Editing a minibinder against a bacterial phosphatase

The target is 3-deoxy-D-manno-octulosonate 8-phosphate phosphatase.

Target sequence: MFATDVDGVLTDAGMYYSESGDEWKKFNTHDGMGIKLLQKAGILTAIITQESTKIVMRRAQKLTIPEVHQGVYDKLAVLKELIARHGLSMDQVAYIGDDVNDLQALGAVGFSAAPADGMPPVLKTVRYVCKKKGGEGAVREVADLILAARQPR

Starting binder: QRERARLEEELERIRARHLLFEIGFRPTPGNSYRYRGVDLNELEATSSPAEVRRFFDNAEAELERALQ

Backbone model:
């Protein structure tokens, strides 16, 4: 399973607000392709995020992400439920996160990763620090590593 | 040429698989990679960590020599 946070991972942690009450997020097309390639290889993909927005749902629907969990404070509890339902163990989970609300989940998974610009406590904890930043291909970088290790040419 | 590009791709794949082994990420069973007739999913499941690491080290050294 490949699970990802949104803000600071799929995005650059920039928050765009308007005076009319609109919110915007910028996603990276290379990350989107990475997620599609993981799915083509038969890997379950998931979003687990503390915020709850229609923006995230729209992105997940466009990418056909089967597991979308918004408004999540206890990300480890959601991960435990997900792996139990899908017959997986934690060493079959890759999780990419960037901030302290990811630490419990990152500590439990087999493949813990963070974008290059992740927060210092996260960078010290994860098994893999990306060369790419959040929203700038960090998700694609992790996806490519998983795919390179699995598919013969 | 074509042989060099193939060897370079194979080395990248072996290095990626070796890295994920050292991290402790267990791949799902569906996409086994074979190197010189050895199924790497089966190797990792049936061999000691030291034996698996030695296999990767030997494979990398062999491919690196072929690329010199």
């Amino acid at each position: 399973m490949f699970a990802t946070d949104v803000d600071g991972v799929l995005t650059d942690a920039g928050m765009y607000y308007s005076e009319s009450g609109d919110e915007w997020k910028k996603f990276n097309t290379h990350d989107g392709m990475g997620i599609k390639l993981l799915q083509k290889a038969g890997i379950l993909t998931a979003i687990i995020t503390q915020e709850s927005t229609k923006i995230v749902m729209r992105r997940a629907q466009k990418l056909t992400i089967p597991e979308v969990h918004q408004g999540v404070y206890d990300k480890l509890a959601v991960l435990k439920e997900l792996i139990a339902r899908h017959g997986l163990s934690m060493d079959q989970v890759a999780y990419i996160g960037d901030d302290v609300n990811d630490l419990q989940a990152l500590g439990a998974v087999g493949f813990s990763a963070a974008p290059a610009d992740g927060m210092p406590p996260v960078l010290k904890t994860v098994r893999y620090v990306c060369k790419k930043k959040g929203g700038e291909g960090a998700v694609r970088e992790v996806a490519d590593l998983i795919l390179a290790a699995r598919q013969p040419r | 040429q074509r042989e060099r590009a193939r060897l370079e791709e194979e080395l990248e794949r072996i290095r990626a698989r070796h890295l994920l082994f050292e991290i402790g990420f267990r791949p799902t069973p569906g996409n086994s990679y074979r190197y010189r007739g050895v199924d790497l999913n089966e190797l990792e499941a049936t061999s000691s960590p030291a034996e698996v690491r030695r296999f990767f080290d030997n494979a990398e050294a062999e491919l690196e020599r072929a690329l010199q």

Every structure and every verdict on binding here comes from computation, with nothing measured.

The first step, E22->M + F25->P + Y33->F, ranks lower than the starting design. It removes a charge from the binder's first helix, and an aromatic ring and a hydroxyl from the following loop. Neither design settles into a reliable pose, so contacts cannot explain the drop. The start remains the parent, the best design so far, on which the next edits are made.

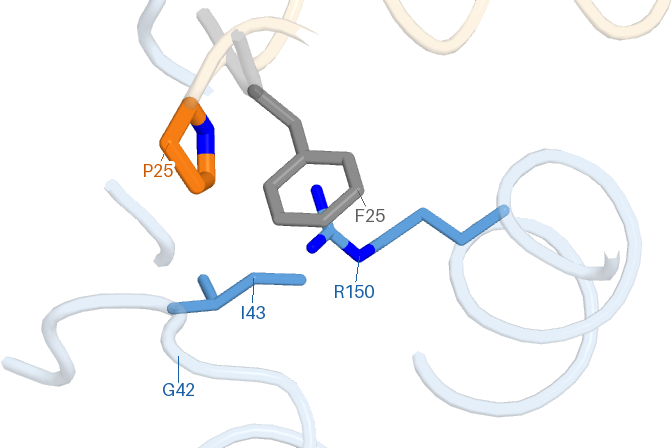
F25->P near target G42, I43 and R150, with the old binder overlaid on the new pose, the old side chain gray, the new one orange and target residues blue. Only one of the repeated predictions is pictured each time, with dashes for its possible hydrogen bonds; the description keeps to bonds found in a majority of the models.

R13->A + L20->V is predicted to diminish binding. Both edits shorten side chains on the first helix, but with the placement still uncertain, there is no telling what they touch. Neither is kept.

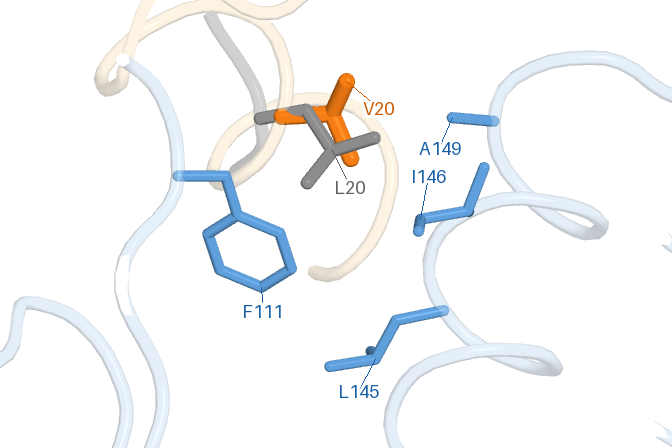
L20->V beside target F111, L145, I146 and A149.

Next comes A16->F + F25->Q, which also ranks lower. The helix gains an aromatic ring while the loop trades one for a polar amide. Again no dependable pose emerges to suggest a reason.

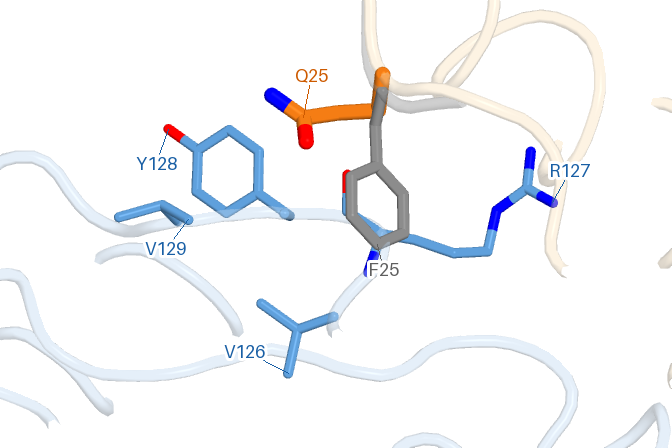
F25->Q near target V126, R127, Y128 and V129, with the old binder overlaid on the new pose.

I23->L + P27->F + N31->Q is predicted to boost binding, and the binder now has a well-defined pose. On its first helix, L23 rests against the target's F111, R127 and Y128. In its loop, F27 lies against target I146, A149 and R150, while Q31 contacts R150 and hydrogen bonds to the backbone of target G42.

Leucine and phenylalanine plausibly suit this largely nonpolar surface, and glutamine reaches farther than asparagine for a polar partner. The edits arrive together, so none can claim the gain alone. All three carry into the new parent.

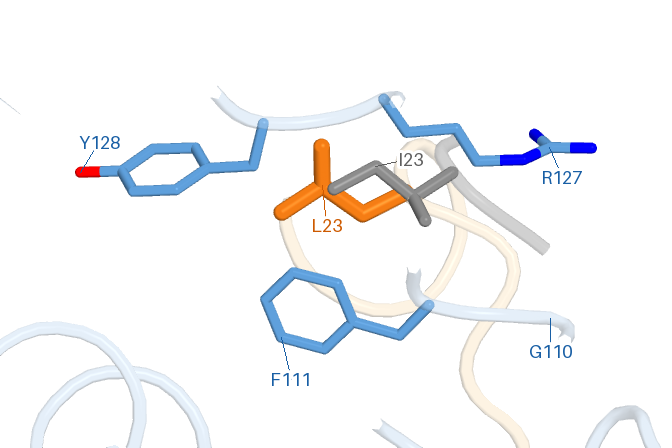
I23->L among target G110, F111, R127 and Y128.

With E9->T + L19->K + F25->I, the design ranks lower and its pose becomes uncertain. In the parent, binder E9 has no lasting contact and L19 only grazes target L145, but F25 nestles among the target's Q92, V93, A94, F111 and I146. Losing that broad, flat ring is the likeliest cause, since isoleucine is hydrophobic but has a very different shape. The parent stays.

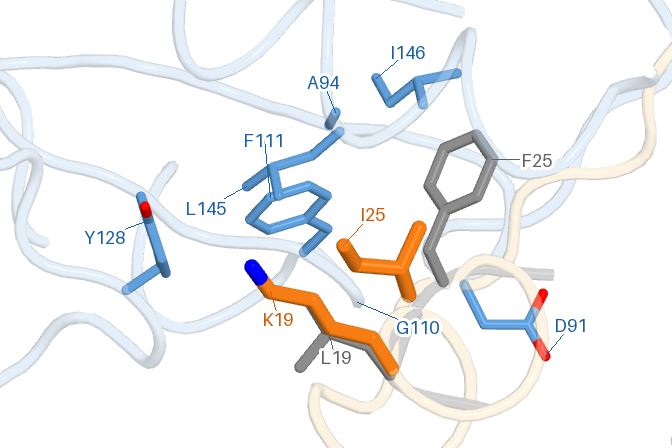
F25->I + L19->K overlaid on the parent's pose, near target A94, F111, Y128, L145 and I146.

L20->V + R26->N + T28->V is predicted to diminish binding sharply, leaving no trustworthy pose. The parent's L20 covers target F111, L145, I146 and A149. Its R26 leans on target D91, and their backbones share a hydrogen bond, while T28 just brushes target L88 and Q92. Trimming the helix contact or disturbing the loop beside D91 could each be costly, and this step cannot separate them.

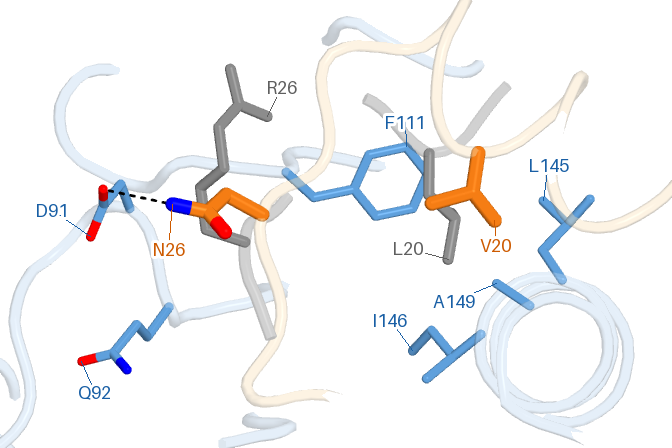
L20->V + R26->N with target D91, Q92, F111, L145, I146 and A149.

The step E9->R + T28->G + G30->D ranks higher, though the edited residues do little directly. Binder position 9 still has no regular partner, G28 skims target Q92, and the faint contact at position 30 moves from target R150 to G42.

The gains appear nearby. Binder Q31 forms hydrogen bonds to the target's R150 and A41 backbone, and binder Y33 comes to rest on R150. Moving the flexible glycine may let the loop sit better, though no single edit is isolated. This design becomes the parent.

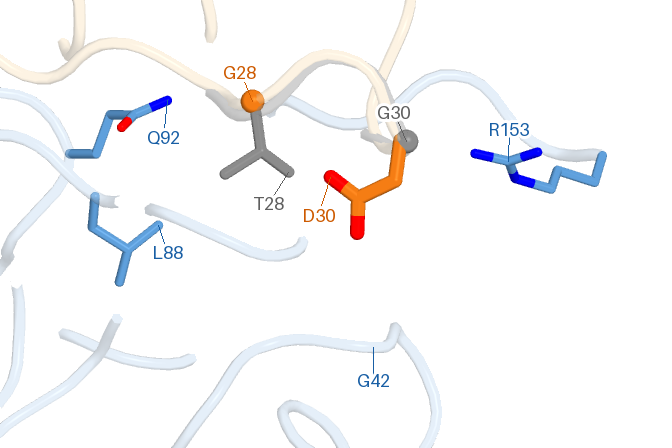
T28->G + G30->D near target G42, L88, Q92 and R153.

F25->W + R26->D ranks far lower, and the pose is no longer credible. Tryptophan may be too large for the space binder F25 occupies among target Q92, V93, A94 and F111. Aspartate at 26 would also put a negative charge next to the target's acidic D91, where the parent has a positive one. Both edits are dropped.

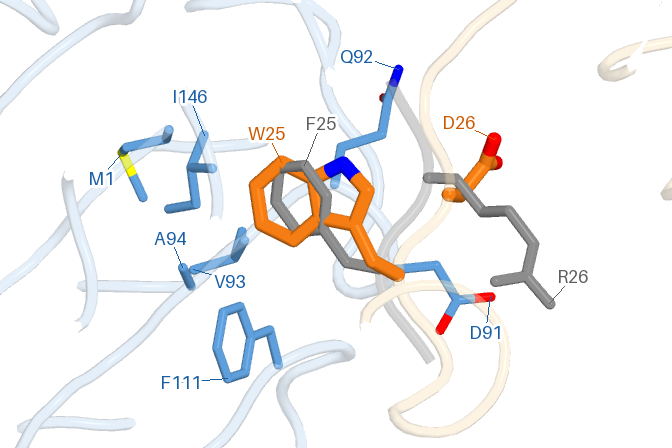
F25->W + R26->D among target D91, Q92, V93, A94, F111 and I146.

A steep fall in predicted binding follows L23->R + F25->P, again without a reliable pose. The parent's L23 sits against target F111, R127 and Y128, with its backbone hydrogen bonded to R127. Arginine brings a like charge toward R127, while proline removes the neighboring F25 ring and constrains the loop. The two edits thus disturb both sides of the grip on target F111.

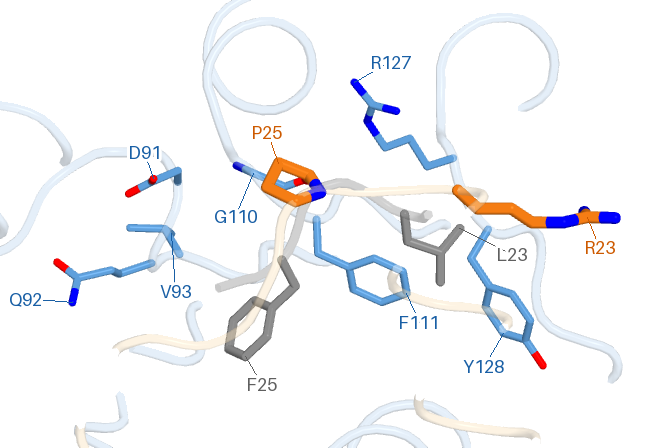
F25->P + L23->R near target Q92, V93, F111, R127 and Y128.

L23->Q + G24->D + D30->Q likewise ranks much lower and leaves the placement unresolved. Glutamine puts a polar group where leucine meets the target's aromatic rings. Binder G24 passes close to target D91, G110, F111 and R127, so an aspartate there may crowd the turn or repel D91. The replaced D30 only grazes target G42.

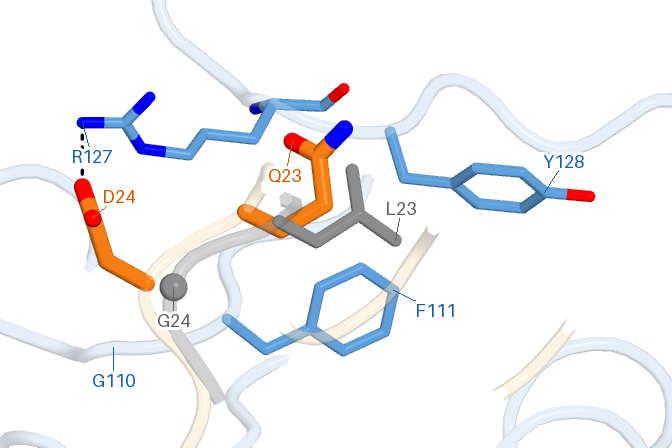
L23->Q + G24->D beside target G110, F111, R127 and Y128.

L23->R + D30->E + Y33->D is predicted to diminish binding, although the binder stays docked. Its R23 keeps contact with target F111 and R127 and hydrogen bonds to the R127 backbone, but loses Y128. E30 finds no steady partner. D33 hydrogen bonds to the backbone of target Q151, giving up the tyrosine's contacts with A149 and R150.

Elsewhere, binder R13 shifts from target P152 to A149, R150 and Q151, binder L20 leaves A149, and Q31 loses its bond to target A41. The new polar contacts seem not to repay the lost packing. Since R23 can hold a pose on this parent, F25->P probably contributed to the earlier collapse.

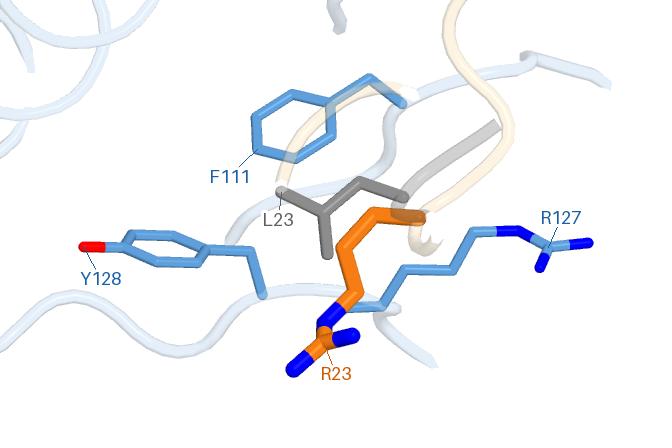
L23->R against target F111, R127 and Y128.

For R13->I + L20->N + S32->W, the design ranks far lower, with no convincing pose. In the parent, R13 contacts target P152 and S32 lightly touches Q151. The clearest mismatch is asparagine at 20, a polar amide facing the target's nonpolar F111, L145, I146 and A149, though the other edits may share the blame.

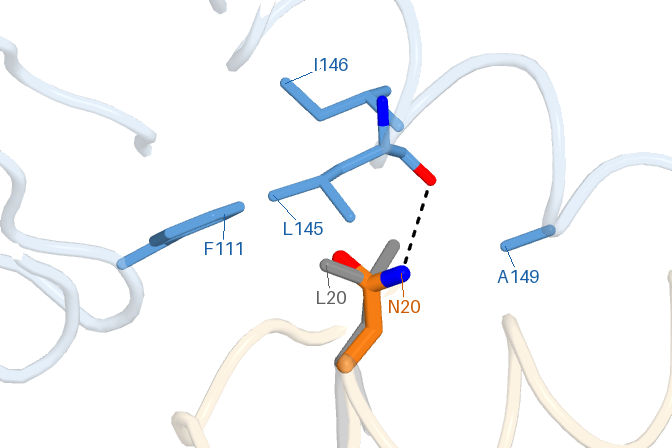
L20->N facing target F111, L145, I146 and A149.

L20->V + N58->D is predicted to boost binding. The smaller V20 keeps target L145 and A149 but lets go of F111 and I146, while binder F25 picks up I146. Position 58, on the binder's third helix, has no lasting target contact before or after.

Valine may give the ring room to settle, but the contacts do not establish which edit helps. L20->V appears in two earlier losing steps, so its effect may depend on the surrounding sequence, or its companions may have caused those losses. Both edits pass into the new parent.

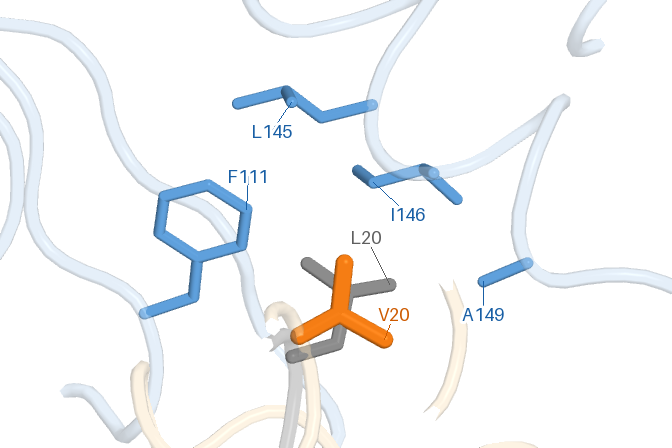
L20->V with target F111, L145, I146 and A149.

R13->L + F25->Y ranks much lower, and the pose shifts. Y25 holds none of the phenylalanine's contacts with target Q92, V93, A94, F111 and I146. Position 13 moves from target P152 to Q92, which it touches and hydrogen bonds through its own backbone. Binder L23 loses target R127, and the hydrogen bonds from binder Q31 and R34 to target R150 and Q151 disappear. A snug nonpolar site may have no place for tyrosine's hydroxyl, although R13->L could also drive the shift.

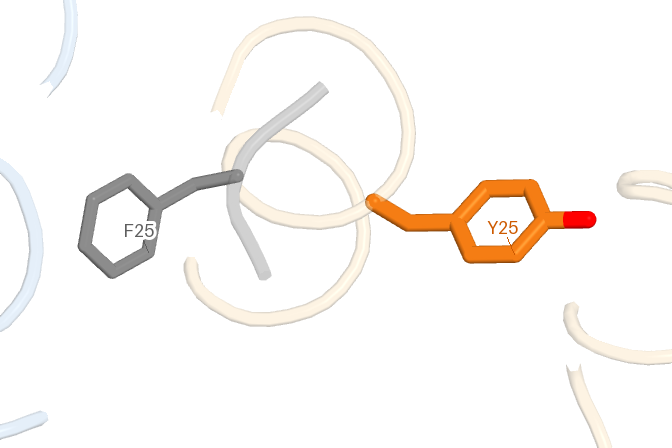
F25->Y, with the old binder overlaid on the new pose and no target residue close enough to draw.

R26->K + F27->Y + D30->V is predicted to diminish binding greatly, despite adding polar bonds. Binder K26 preserves the contacts with target D91 and adds a salt bridge. Y27 hydrogen bonds to the backbone of target I146 and still touches I146 and A149, but loses R150. Position 30 trades a glancing contact with target R153 for others with A41 and G42.

Meanwhile, binder Q31 loses its hydrogen bond to R150 and V20 slips off A149. A looser hold on this end of the target may outweigh the new bonds, so the parent stays.

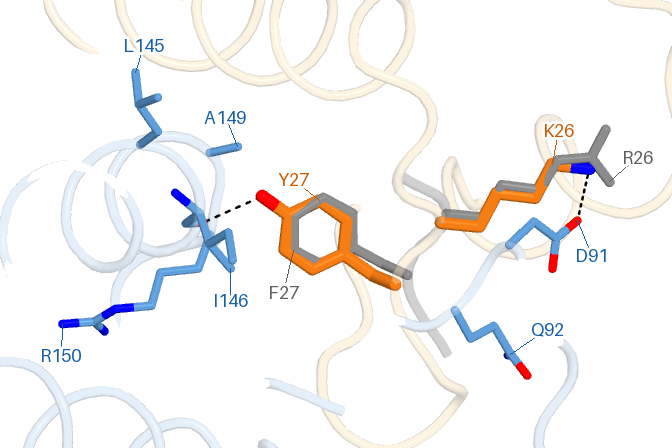
F27->Y + R26->K near target D91, Q92, I146, A149 and R150.

After L23->G + F27->P + Y33->F, predicted binding drops steeply and the pose is in doubt. Glycine strips away the side chain that meets target F111, R127 and Y128, and proline removes the ring on target I146, A149 and R150. Those losses probably matter more than the missing hydroxyl at 33, where the parent contacts target R150 and Q151.

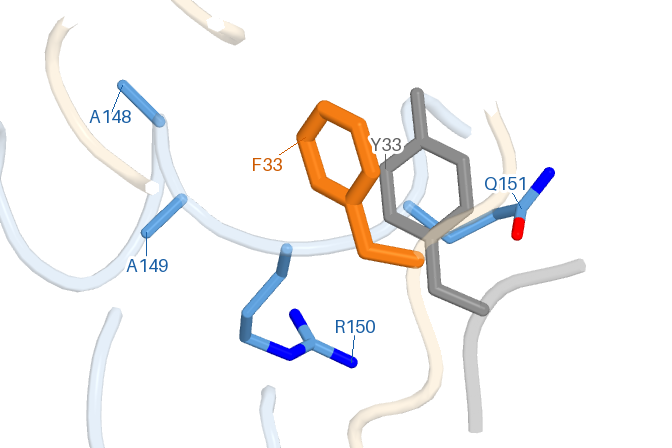
Y33->F beside target A148, A149, R150 and Q151.

R17->M + V20->F ranks far lower and yields no dependable pose. Both original residues touch target A149, and V20 also meets L145. Leucine and valine each fit at 20, so a rigid aromatic ring may simply be too bulky, though the effect of methionine cannot be separated out.

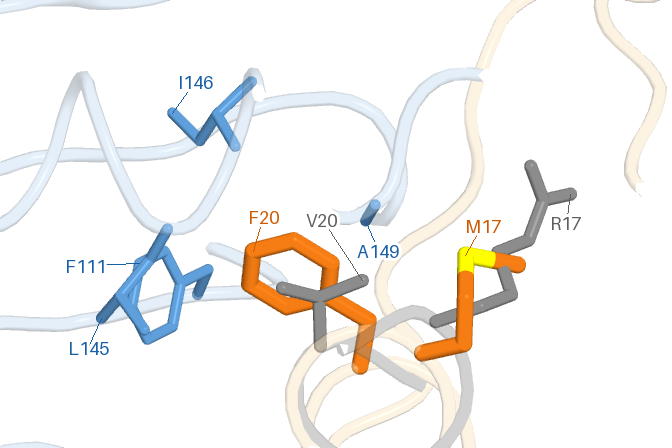
V20->F + R17->M near target F111, L145, I146 and A149.

The best design overall is the parent produced by L20->V + N58->D. It ranks far higher than the start, has a confidently predicted interface, and carries E9->R + L20->V + I23->L + P27->F + T28->G + G30->D + N31->Q + N58->D.

Final binder: QRERARLERELERIRARHLVFELGFRFGPDQSYRYRGVDLNELEATSSPAEVRRFFDDAEAELERALQ

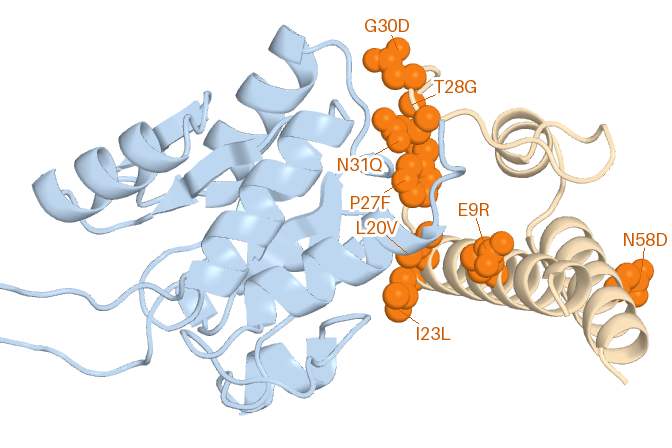
The final complex, with the target pale blue, the binder pale orange and side chains that differ from the start as orange spheres.

For this target, the predictions favor a helix and loop that cover the nonpolar surface around its F111, L145, I146 and A149. On the binder, that means a modest aliphatic residue such as valine at 20, leucine at 23, and phenylalanine at 25 and 27. Every variant replacing F25 ranks lower, though always alongside other edits. Binder R13, A16 and R17 extend the contact over target P152, A148 and A149.

Around this core, the favored design has R26 pairing backbones with target D91, Q31 hydrogen bonding to target R150 and the A41 backbone, Y33 resting on R150 and Q151, and the R34 backbone bonding to Q151. The predictions argue against polar or aromatic residues at 20, polar or tiny ones at 23, hydroxyls on the two phenylalanines, and acidic side chains beside target D91. An extra hydrogen bond or salt bridge appears to be a poor trade when it comes with lost packing.